The surface this binder covers is mostly helical, a stretch where alanine, valine and tyrosine lie among charged glutamate and arginine side chains, with a few loop residues at its margins. It belongs to a GNAT family N-acetyltransferase.

The target sequence, which may be one domain of the protein: MSDEPTDEPTDEPTDGKPRVRHARPADLPRVAELAAEHAVYEKAPPLAPGLAARLDALLFGTPAPRLRCLVAELPDGEIVGYATCAPEISTWDGAEYLHMDCLFLRDGHRGLGLGPLLTDAVTAEARSLGLTEVQWQTPVWNEGAIRFYDRLGAGAAEKRRYTLRVPPQGS

The starting design, a minibinder of 65 residues: MRVRVENLTHAILEYEGRRFRVRIDKEPGFEVFVYPGRDSRGRPYLYVIVRDARGRMKPIRVPLQ

Predicted structure:
Amino acid sequence: MSDEPTDEPTDEPTDGKPRVRHARPADLPRVAELAAEHAVYEKAPPLAPGLAARLDALLFGTPAPRLRCLVAELPDGEIVGYATCAPEISTWDGAEYLHMDCLFLRDGHRGLGLGPLLTDAVTAEARSLGLTEVQWQTPVWNEGAIRFYDRLGAGAAEKRRYTLRVPPQGS
Amino acid sequence: MRVRVENLTHAILEYEGRRFRVRIDKEPGFEVFVYPGRDSRGRPYLYVIVRDARGRMKPIRVPLQ
């Protein structure tokens, strides 16, 4: 094996267009900032500290990461959005699908065509894994996101999402 | 870590024995969220998000070095 092109990303703008790419380790402090904004936007519980390091471990601390992270980057290099996804199993299909856990763009950047770029990149991630379906959830009050997803042609169904805390044994 | 609203334009952040006065836009009923972090060069900072009563968010980075 002689020379291969480096896959090291360039910081130079590409014709003044935004892009979506896989996150690098150096991006993770910024992804953690966006995740905090995302959680505040959705009125979720506060994030536990140390998210950037935990994401580093999930994305780069294993030879076969399950988690995938994509970032939306403006021509000047500013990262203004992110998406995360991972394979999951459908028992009824007996097959894997790609679960999109997060899709977020900062306020003021949601009308610039970045949403389709992110969802196209998630679709490409599913295709690279040989998966034919992407599934996700959005809060029912998020009418803007719902309109966006409907325009993609995604089918929707209502379910109640439950969370049950499992205490550590012997706690 | 503690966050104390000082007035309509500023808050005081207390973290690891240090005090920071940060400019925020605020209205009655706002909330402040604080996330300790490190930048890509390992330098510590606080990511402060102020959410107003209308749900608008303003993030502020506060260096700790």

Every structure and binding outcome described here comes from a computer prediction, and none has been measured. Each mutant makes one substitution in the running best and is compared with it. At first the running best is the starting design, which the prediction cannot place on the target with confidence.

## Tyr47 to Leu

What happens when Tyr47, on the binder's fifth strand, becomes Leu?

The mutant is predicted to bind worse, so Tyr47 stays. Leucine keeps some hydrophobic bulk but gives up the aromatic ring and its hydroxyl. Neither design has a reliable placement on the target, so the loss cannot be traced to a particular contact.

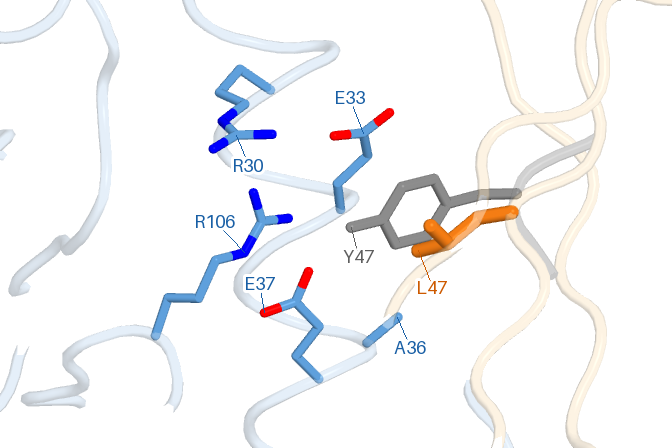
Tyr47 to Leu, with the old side chain in gray, the new one in orange, and target residues Arg30, Glu33, Ala36, Glu37 and Arg106 in blue. Here and below, any dashes link polar atoms that lie close in one sampled model; some don't hold up in repeat predictions, and the text doesn't count them.

## Phe33 to Leu

How does the binder fare with Phe33 to Leu, on its fourth strand?

It comes out behind in the prediction, and the starting design remains the running best. A flat ring gives way to a smaller, branched side chain, but the binder's position is uncertain both before and after, which leaves no contacts to explain the result.

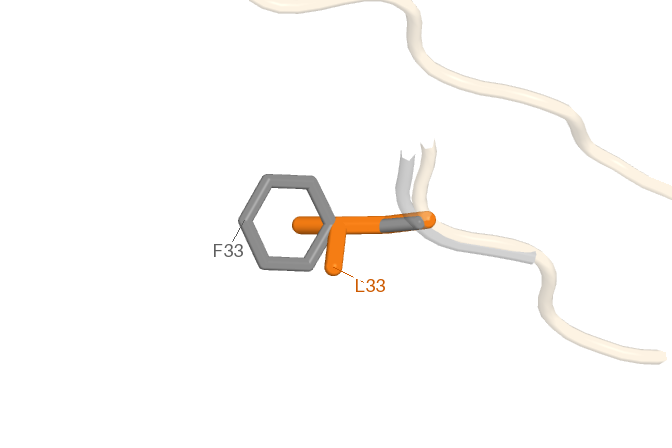
Phe33 to Leu, with the old binder laid onto the new pose and no target residue near enough to draw.

## Gly37 to Leu

The binder's Gly37, also on the fourth strand, has no side chain. What is the effect of changing it to Leu?

The predicted effect is positive, and this mutant becomes the running best. The binder now takes up a well-defined position, with Leu37 resting against the target's Ala32 and Glu33. An alanine methyl group and the carbon stem of a glutamate both offer nonpolar surface, which leucine can cover. Replacing a flexible glycine may also steady the strand.

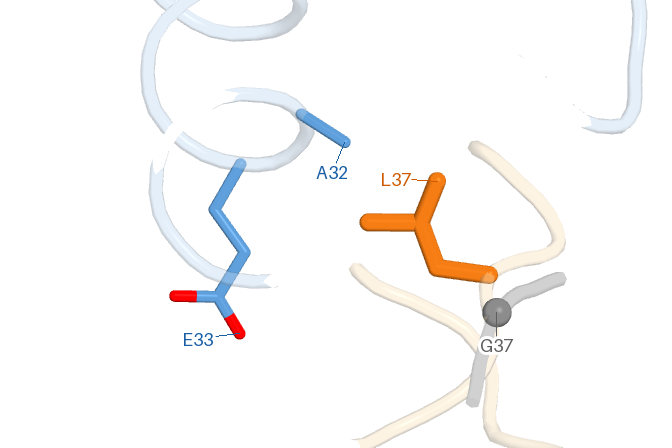
Gly37 to Leu, beside the target's Ala32 and Glu33.

## Arg51 to Leu

Where does Arg51 to Leu, on the binder's fifth strand, rank?

It ranks better and is carried forward along with Leu37. Arg51 lies against the target's Val40 and donates a hydrogen bond to its backbone, whereas Leu51 only grazes that valine in this mutant. The contacts alone therefore do not explain the gain. Possibly an uncharged, less flexible side chain is easier to accommodate beside a hydrophobic residue.

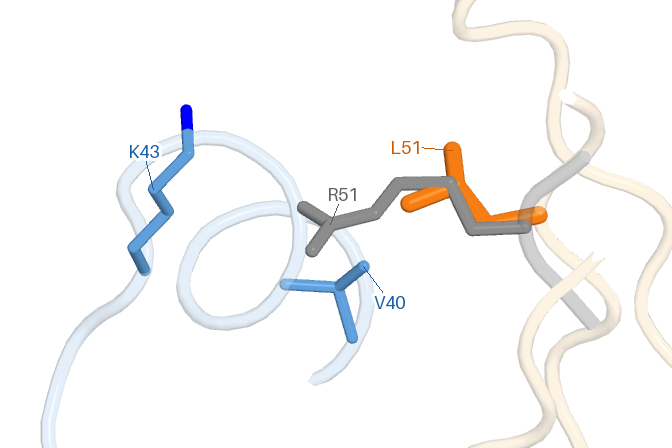
Arg51 to Leu, with the target's Val40 and Lys43.

## Ile49 to Asn

What follows when Ile49, two positions back along the same binder strand, becomes Asn?

Predicted affinity is much lower, and Ile49 is kept. The isoleucine nestles among the target's Ala36, Glu37 and Val40, on neighboring turns of the helix. With asparagine, the binder no longer has a dependable placement. A polar amide is probably a poor match for this largely nonpolar spot, where it would shed water with little in return.

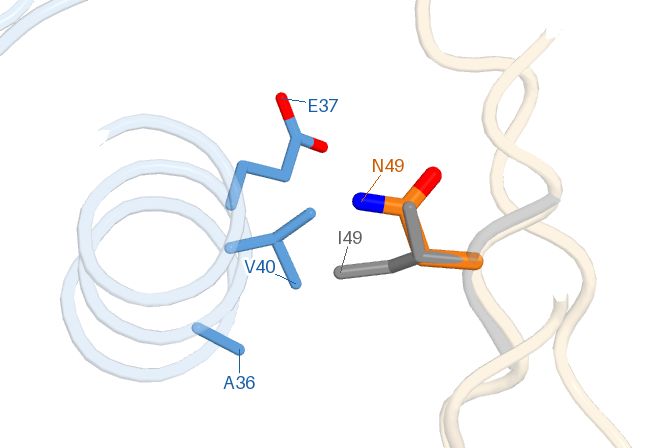
Ile49 to Asn, laid onto the earlier design's pose beside the target's Ala36, Glu37 and Val40.

## Tyr47 to Pro

How does the prediction respond when the binder's Tyr47 becomes Pro?

The mutant comes out far behind and is set aside. In the running best, Tyr47 lies against the target's Glu33 and Glu37 and forms a hydrogen bond with Glu37. The proline version cannot be placed reliably. Proline offers neither the reach nor the hydroxyl of tyrosine, and because it lacks a backbone NH it may disturb strand pairing as well.

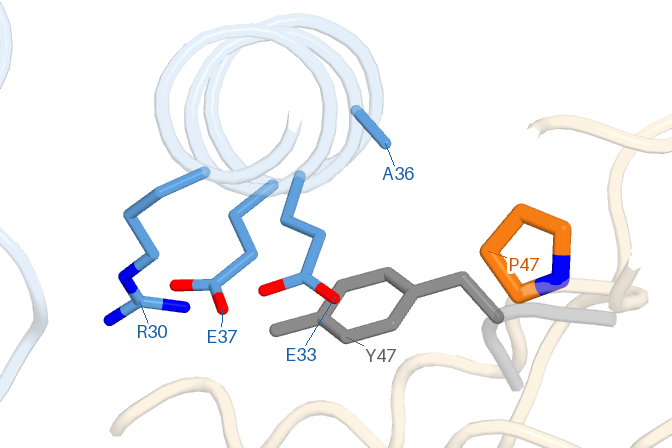
Tyr47 to Pro, overlaid on the earlier design's pose with the target's Arg30, Glu33, Ala36 and Glu37.

## Val50 to Ile

Val50 to Ile adds one carbon to a side chain on the binder's fifth strand. What does it do to the ranking?

The ranking is about the same, and the running best keeps Val50. Neither residue makes lasting contact with the target. Side chains alternate sides along a strand, so position 50 probably points away from the face that carries the binder's Ile49 and Leu51.

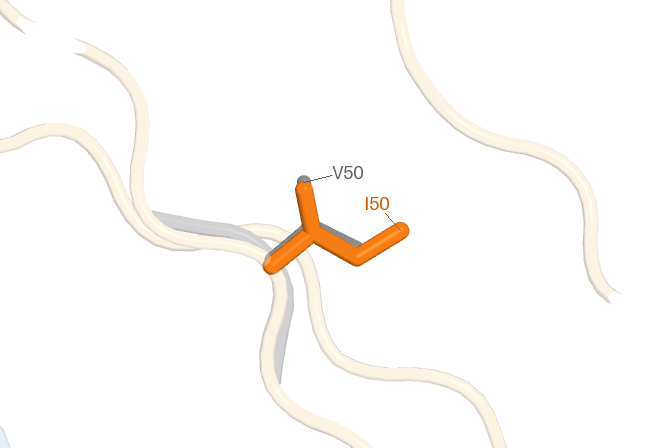
Val50 to Ile, with no target residue close enough to be shown.

## Arg19 to Glu

What comes of reversing a charge on the binder's third strand, with Arg19 to Glu?

Predicted affinity is essentially unchanged, and the substitution is not carried forward. Neither the arginine nor the glutamate engages the target consistently, which is probably why the sign of the charge matters so little here.

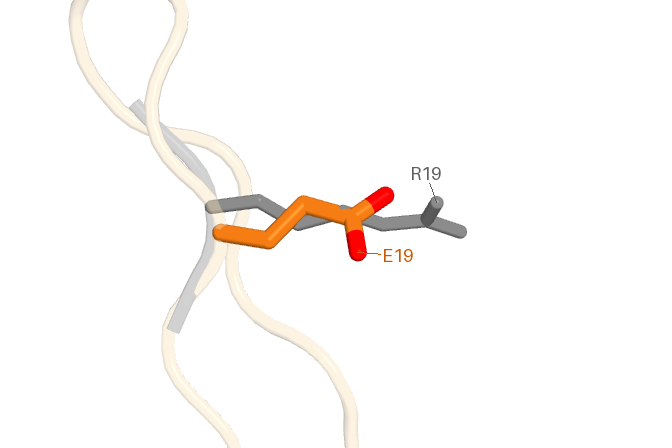
Arg19 to Glu, with no target residue within drawing range.

## Tyr47 to Arg

The target helix carries acidic side chains. How does the binder do when its Tyr47 becomes Arg?

It is predicted to bind far worse, so the tyrosine remains. Tyr47 has both contact with the target's Glu33 and Glu37 and a hydrogen bond to the latter, while the arginine mutant finds no settled position. Arginine could in principle pair with either glutamate, but opposite charge apparently does not make up for the fit of a rigid ring.

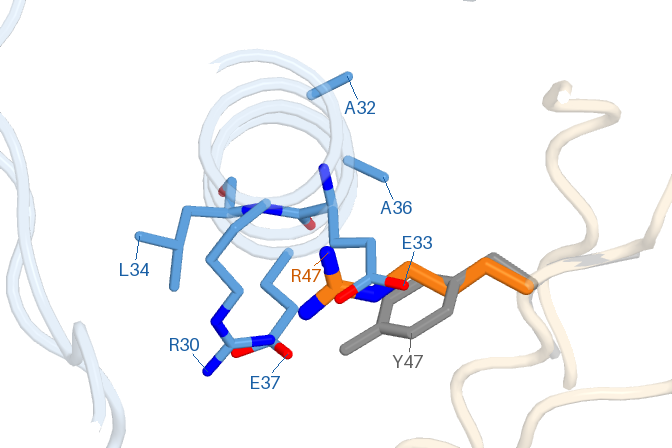
Tyr47 to Arg, laid onto the earlier design's pose among target residues including Arg30, Glu33, Ala36 and Glu37.

## Tyr47 to Thr

Threonine has a hydroxyl and is common in strands. What is the effect of Tyr47 to Thr in the binder?

The predicted effect is strongly negative, and the running best stands. The tyrosine's hold on the target's Glu33 and Glu37 gives way to an uncertain placement. Threonine carries its hydroxyl close to the backbone, probably too far from Glu37, and has no broad ring to lay against the helix.

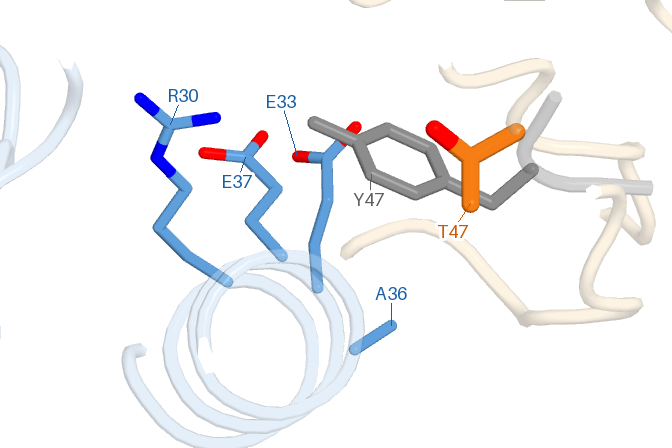
Tyr47 to Thr, with the target's Arg30, Glu33, Ala36 and Glu37.

## Lys26 to Ala

Lys26 sits in a binder loop. What happens when it is shortened to Ala?

This mutant comes out ahead in the prediction and becomes the running best, adding Ala26 to Leu37 and Leu51. Neither lysine nor alanine stays in touch with the target, so the contacts do not account for the improvement. An effect on the loop's shape or on the binder's overall charge is possible, but that is conjecture.

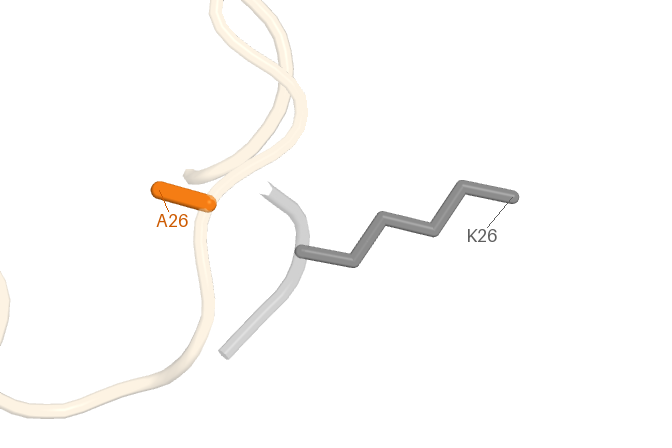
Lys26 to Ala, with no target residue near enough to appear.

## Met57 to Phe

How does Met57 to Phe, on the binder's sixth strand, compare with the running best?

It ranks far worse, and Met57 is retained. Methionine fits against the target's Glu37, Val40 and Tyr41. Phenylalanine still meets Glu37 and reaches the target's Phe104, but loses Val40 and Tyr41. The likely reason is shape: a flexible, unbranched chain can follow the helix surface in a way that a stiff ring cannot.

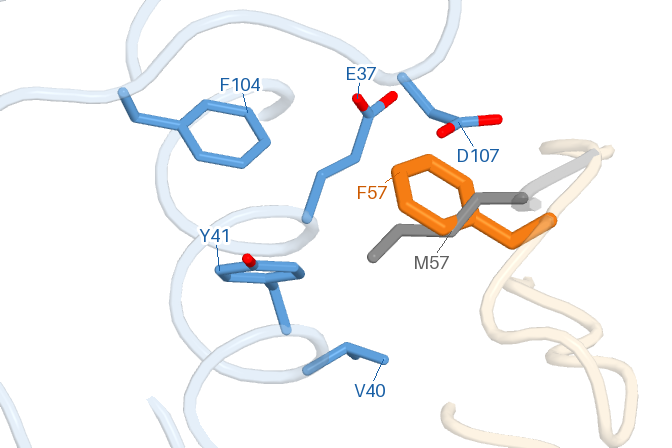
Met57 to Phe, with the target's Glu37, Val40, Tyr41, Phe104 and Asp107.

## Tyr47 to Glu

What does the prediction make of changing the binder's Tyr47 to Glu?

Predicted affinity is far lower, and the substitution is dropped. In the current running best, Tyr47 leans on the target's Glu33 and Ala36 and hydrogen bonds to Glu37. With glutamate there, the binder's position becomes unclear. Besides removing the ring and the hydrogen bond donor, the change would put a negative charge beside the target's glutamates, where repulsion is likely.

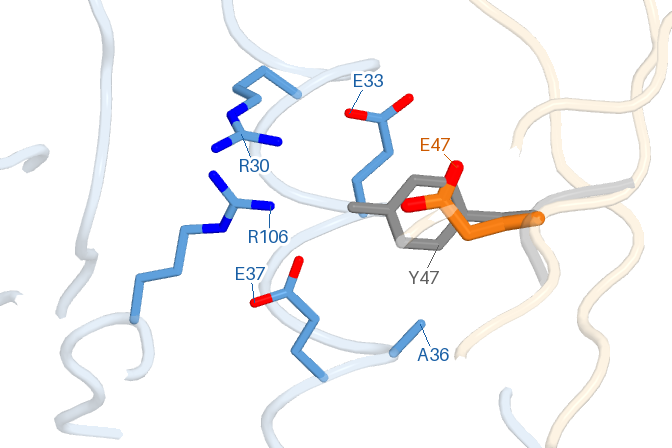
Tyr47 to Glu, superimposed on the earlier design's pose with the target's Arg30, Glu33, Ala36, Glu37 and Arg106.

## Asp39 to Glu

Asp39 to Glu lengthens a side chain on the binder's fourth strand and keeps its charge. How does it fare?

The mutant falls far behind in the prediction, so Asp39 stays. Both residues merely brush the target's Pro29, and so faint a contact does not explain so large a loss. Aspartate's short side chain may support the local shape of the binder, for example by hydrogen bonding to nearby backbone.

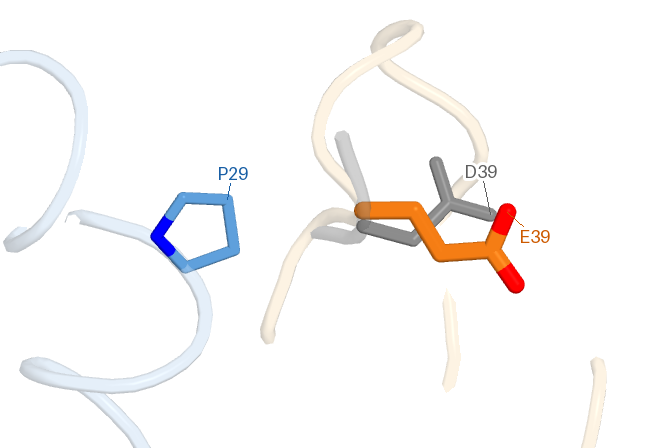
Asp39 to Glu, near the target's Pro29.

## Ile49 to His

What is the result when the binder's Ile49 becomes His?

The mutant is predicted to bind much worse and is not kept. Isoleucine's fit against the target's Ala36, Glu37 and Val40 is lost, and no trustworthy arrangement replaces it. Histidine is larger than asparagine, yet both are polar and end in a flat group. Together they suggest that this spot favors a branched hydrocarbon side chain.

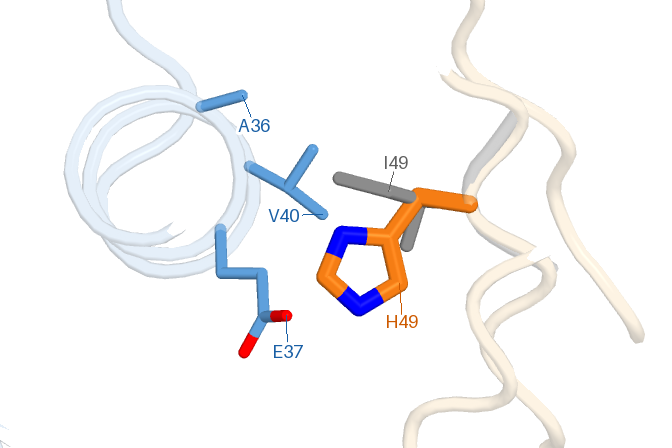
Ile49 to His, laid onto the earlier design's pose with the target's Ala36, Glu37 and Val40.

## Met57 to Ser

How does the binder respond to a small polar residue on its sixth strand, with Met57 to Ser?

The predicted effect is large and negative, leaving the running best as it is. Where methionine spans the target's Glu37, Val40 and Tyr41, serine makes only glancing contact with Glu37. It seems too short to cover the valine and tyrosine, the same target residues that phenylalanine misses.

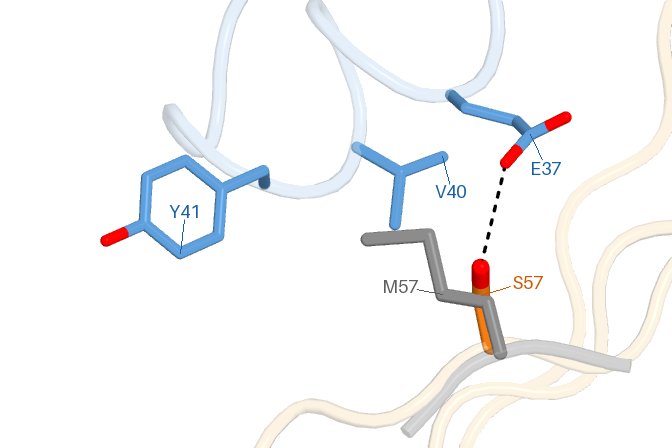
Met57 to Ser, beside the target's Glu37, Val40 and Tyr41.

## Leu37 to Lys

What happens when the binder's Leu37 becomes a positively charged Lys?

The design ranks far worse, and Leu37 is kept. Leucine covers the target's Ala32 and Glu33, whereas lysine, like the original glycine, leaves the binder without a clear placement. A salt bridge to Glu33 might look possible, but the result suggests that compact nonpolar contact is worth more here.

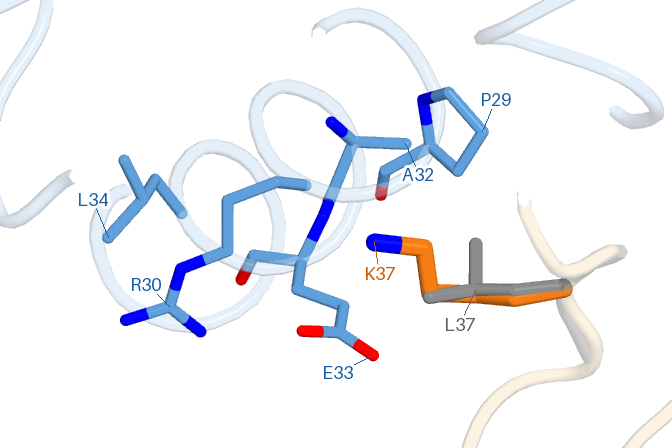
Leu37 to Lys, overlaid on the earlier design's pose with the target's Pro29, Arg30, Ala32, Glu33 and Leu34.

## Met57 to Leu

Leucine is hydrophobic and close to methionine in size. Where does Met57 to Leu leave the binder?

It comes out behind in the prediction, though by less than the Phe and Ser mutants, and Met57 remains. Leucine preserves contact with the target's Glu37 and Val40 but not with Tyr41. Keeping Val40 may be what softens the loss, while methionine's longer reach appears necessary to include the tyrosine.

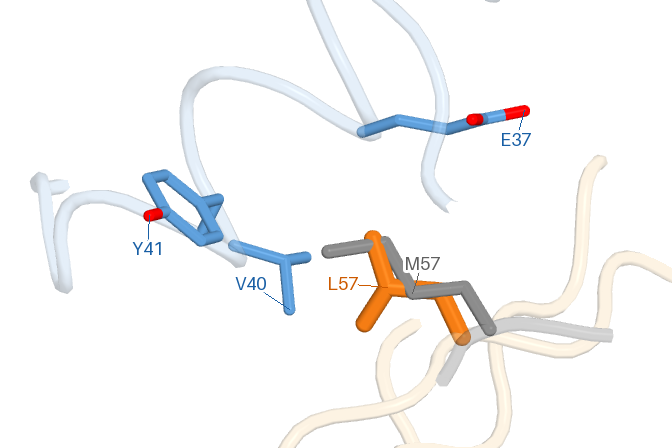
Met57 to Leu, with the target's Glu37, Val40 and Tyr41.

## Asp39 to Met

What is the effect of making the binder's position 39 nonpolar, with Asp39 to Met?

Predicted affinity is much lower, and the running best keeps Asp39. Methionine, like aspartate, only skims the target's Pro29, so again the contacts offer no explanation. Since both a charged and an uncharged longer side chain do poorly, aspartate's particular length and geometry may be what counts.

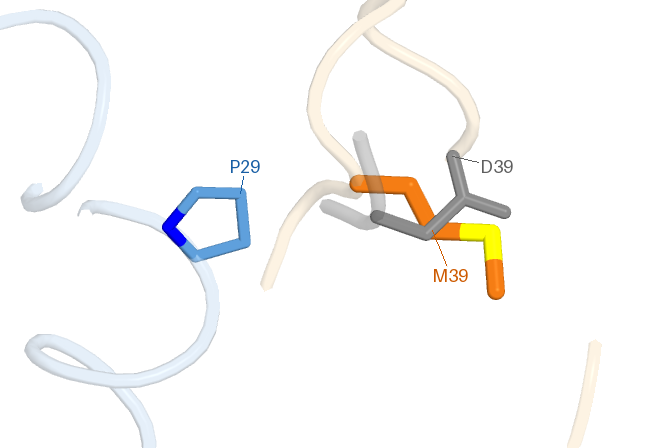
Asp39 to Met, near the target's Pro29.

## The best design and what the target favors

The best design in the series carries Lys26 to Ala, Gly37 to Leu and Arg51 to Leu. It ranks far better than the starting design, and its interface is predicted with confidence.

Its sequence: MRVRVENLTHAILEYEGRRFRVRIDAEPGFEVFVYPLRDSRGRPYLYVIVLDARGRMKPIRVPLQ

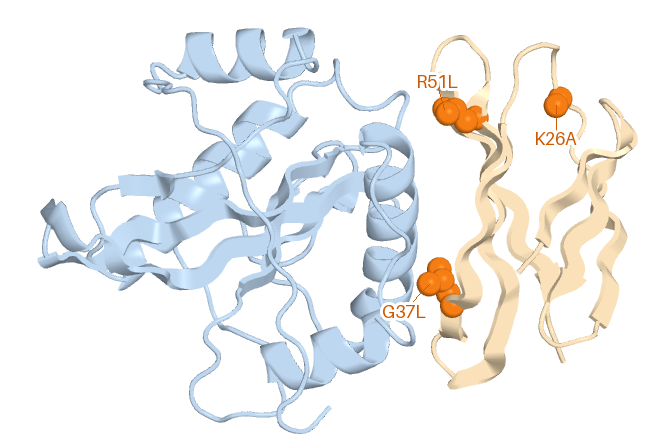
The whole final complex, with the target in pale blue, the binder in pale orange and the side chains that differ from the start as orange spheres.

The predictions favor a binder that lays a mostly hydrophobic face of its strands along the target's helix. The target's Val40 is central, surrounded in the final design by the binder's Phe33, Tyr35, Ile49, Leu51 and Met57. Tyr35 also meets the target's Ala36 and Leu47. Polar contacts complete the site: the target's Glu33 accepts a hydrogen bond from the binder's Tyr45 and forms a salt bridge with its Arg61, although that arginine also sits near the like charge of the target's Arg30. The binder's Arg56 rests against the target's Asp107. No mutant tests Tyr35, Tyr45, Arg56 or Arg61, so their roles rest on the modelled structure alone.

Among the binder residues tried, the predictions favor leucine at 37 to cover the target's Ala32 and Glu33, and isoleucine at 49 to fit among its Ala36, Glu37 and Val40. Binder position 47 does best with tyrosine, whose ring lies on the helix while it hydrogen bonds to the target's Glu37. Position 57 does best with a long, flexible methionine that reaches the target's Val40 and Tyr41. Leucine is preferred to arginine at binder position 51, and phenylalanine to leucine at 33, though the latter comparison involves only designs of uncertain placement. The binder's Ala26 and Asp39 are favored for reasons the contacts do not reveal.

The predictions argue against polar or charged residues at binder positions 37 and 49, against giving up the tyrosine at 47, against shorter or stiffer side chains at 57, and against longer ones at 39. Despite the glutamates on this helix, they favor a close, largely nonpolar fit over added positive charge in the middle of the interface.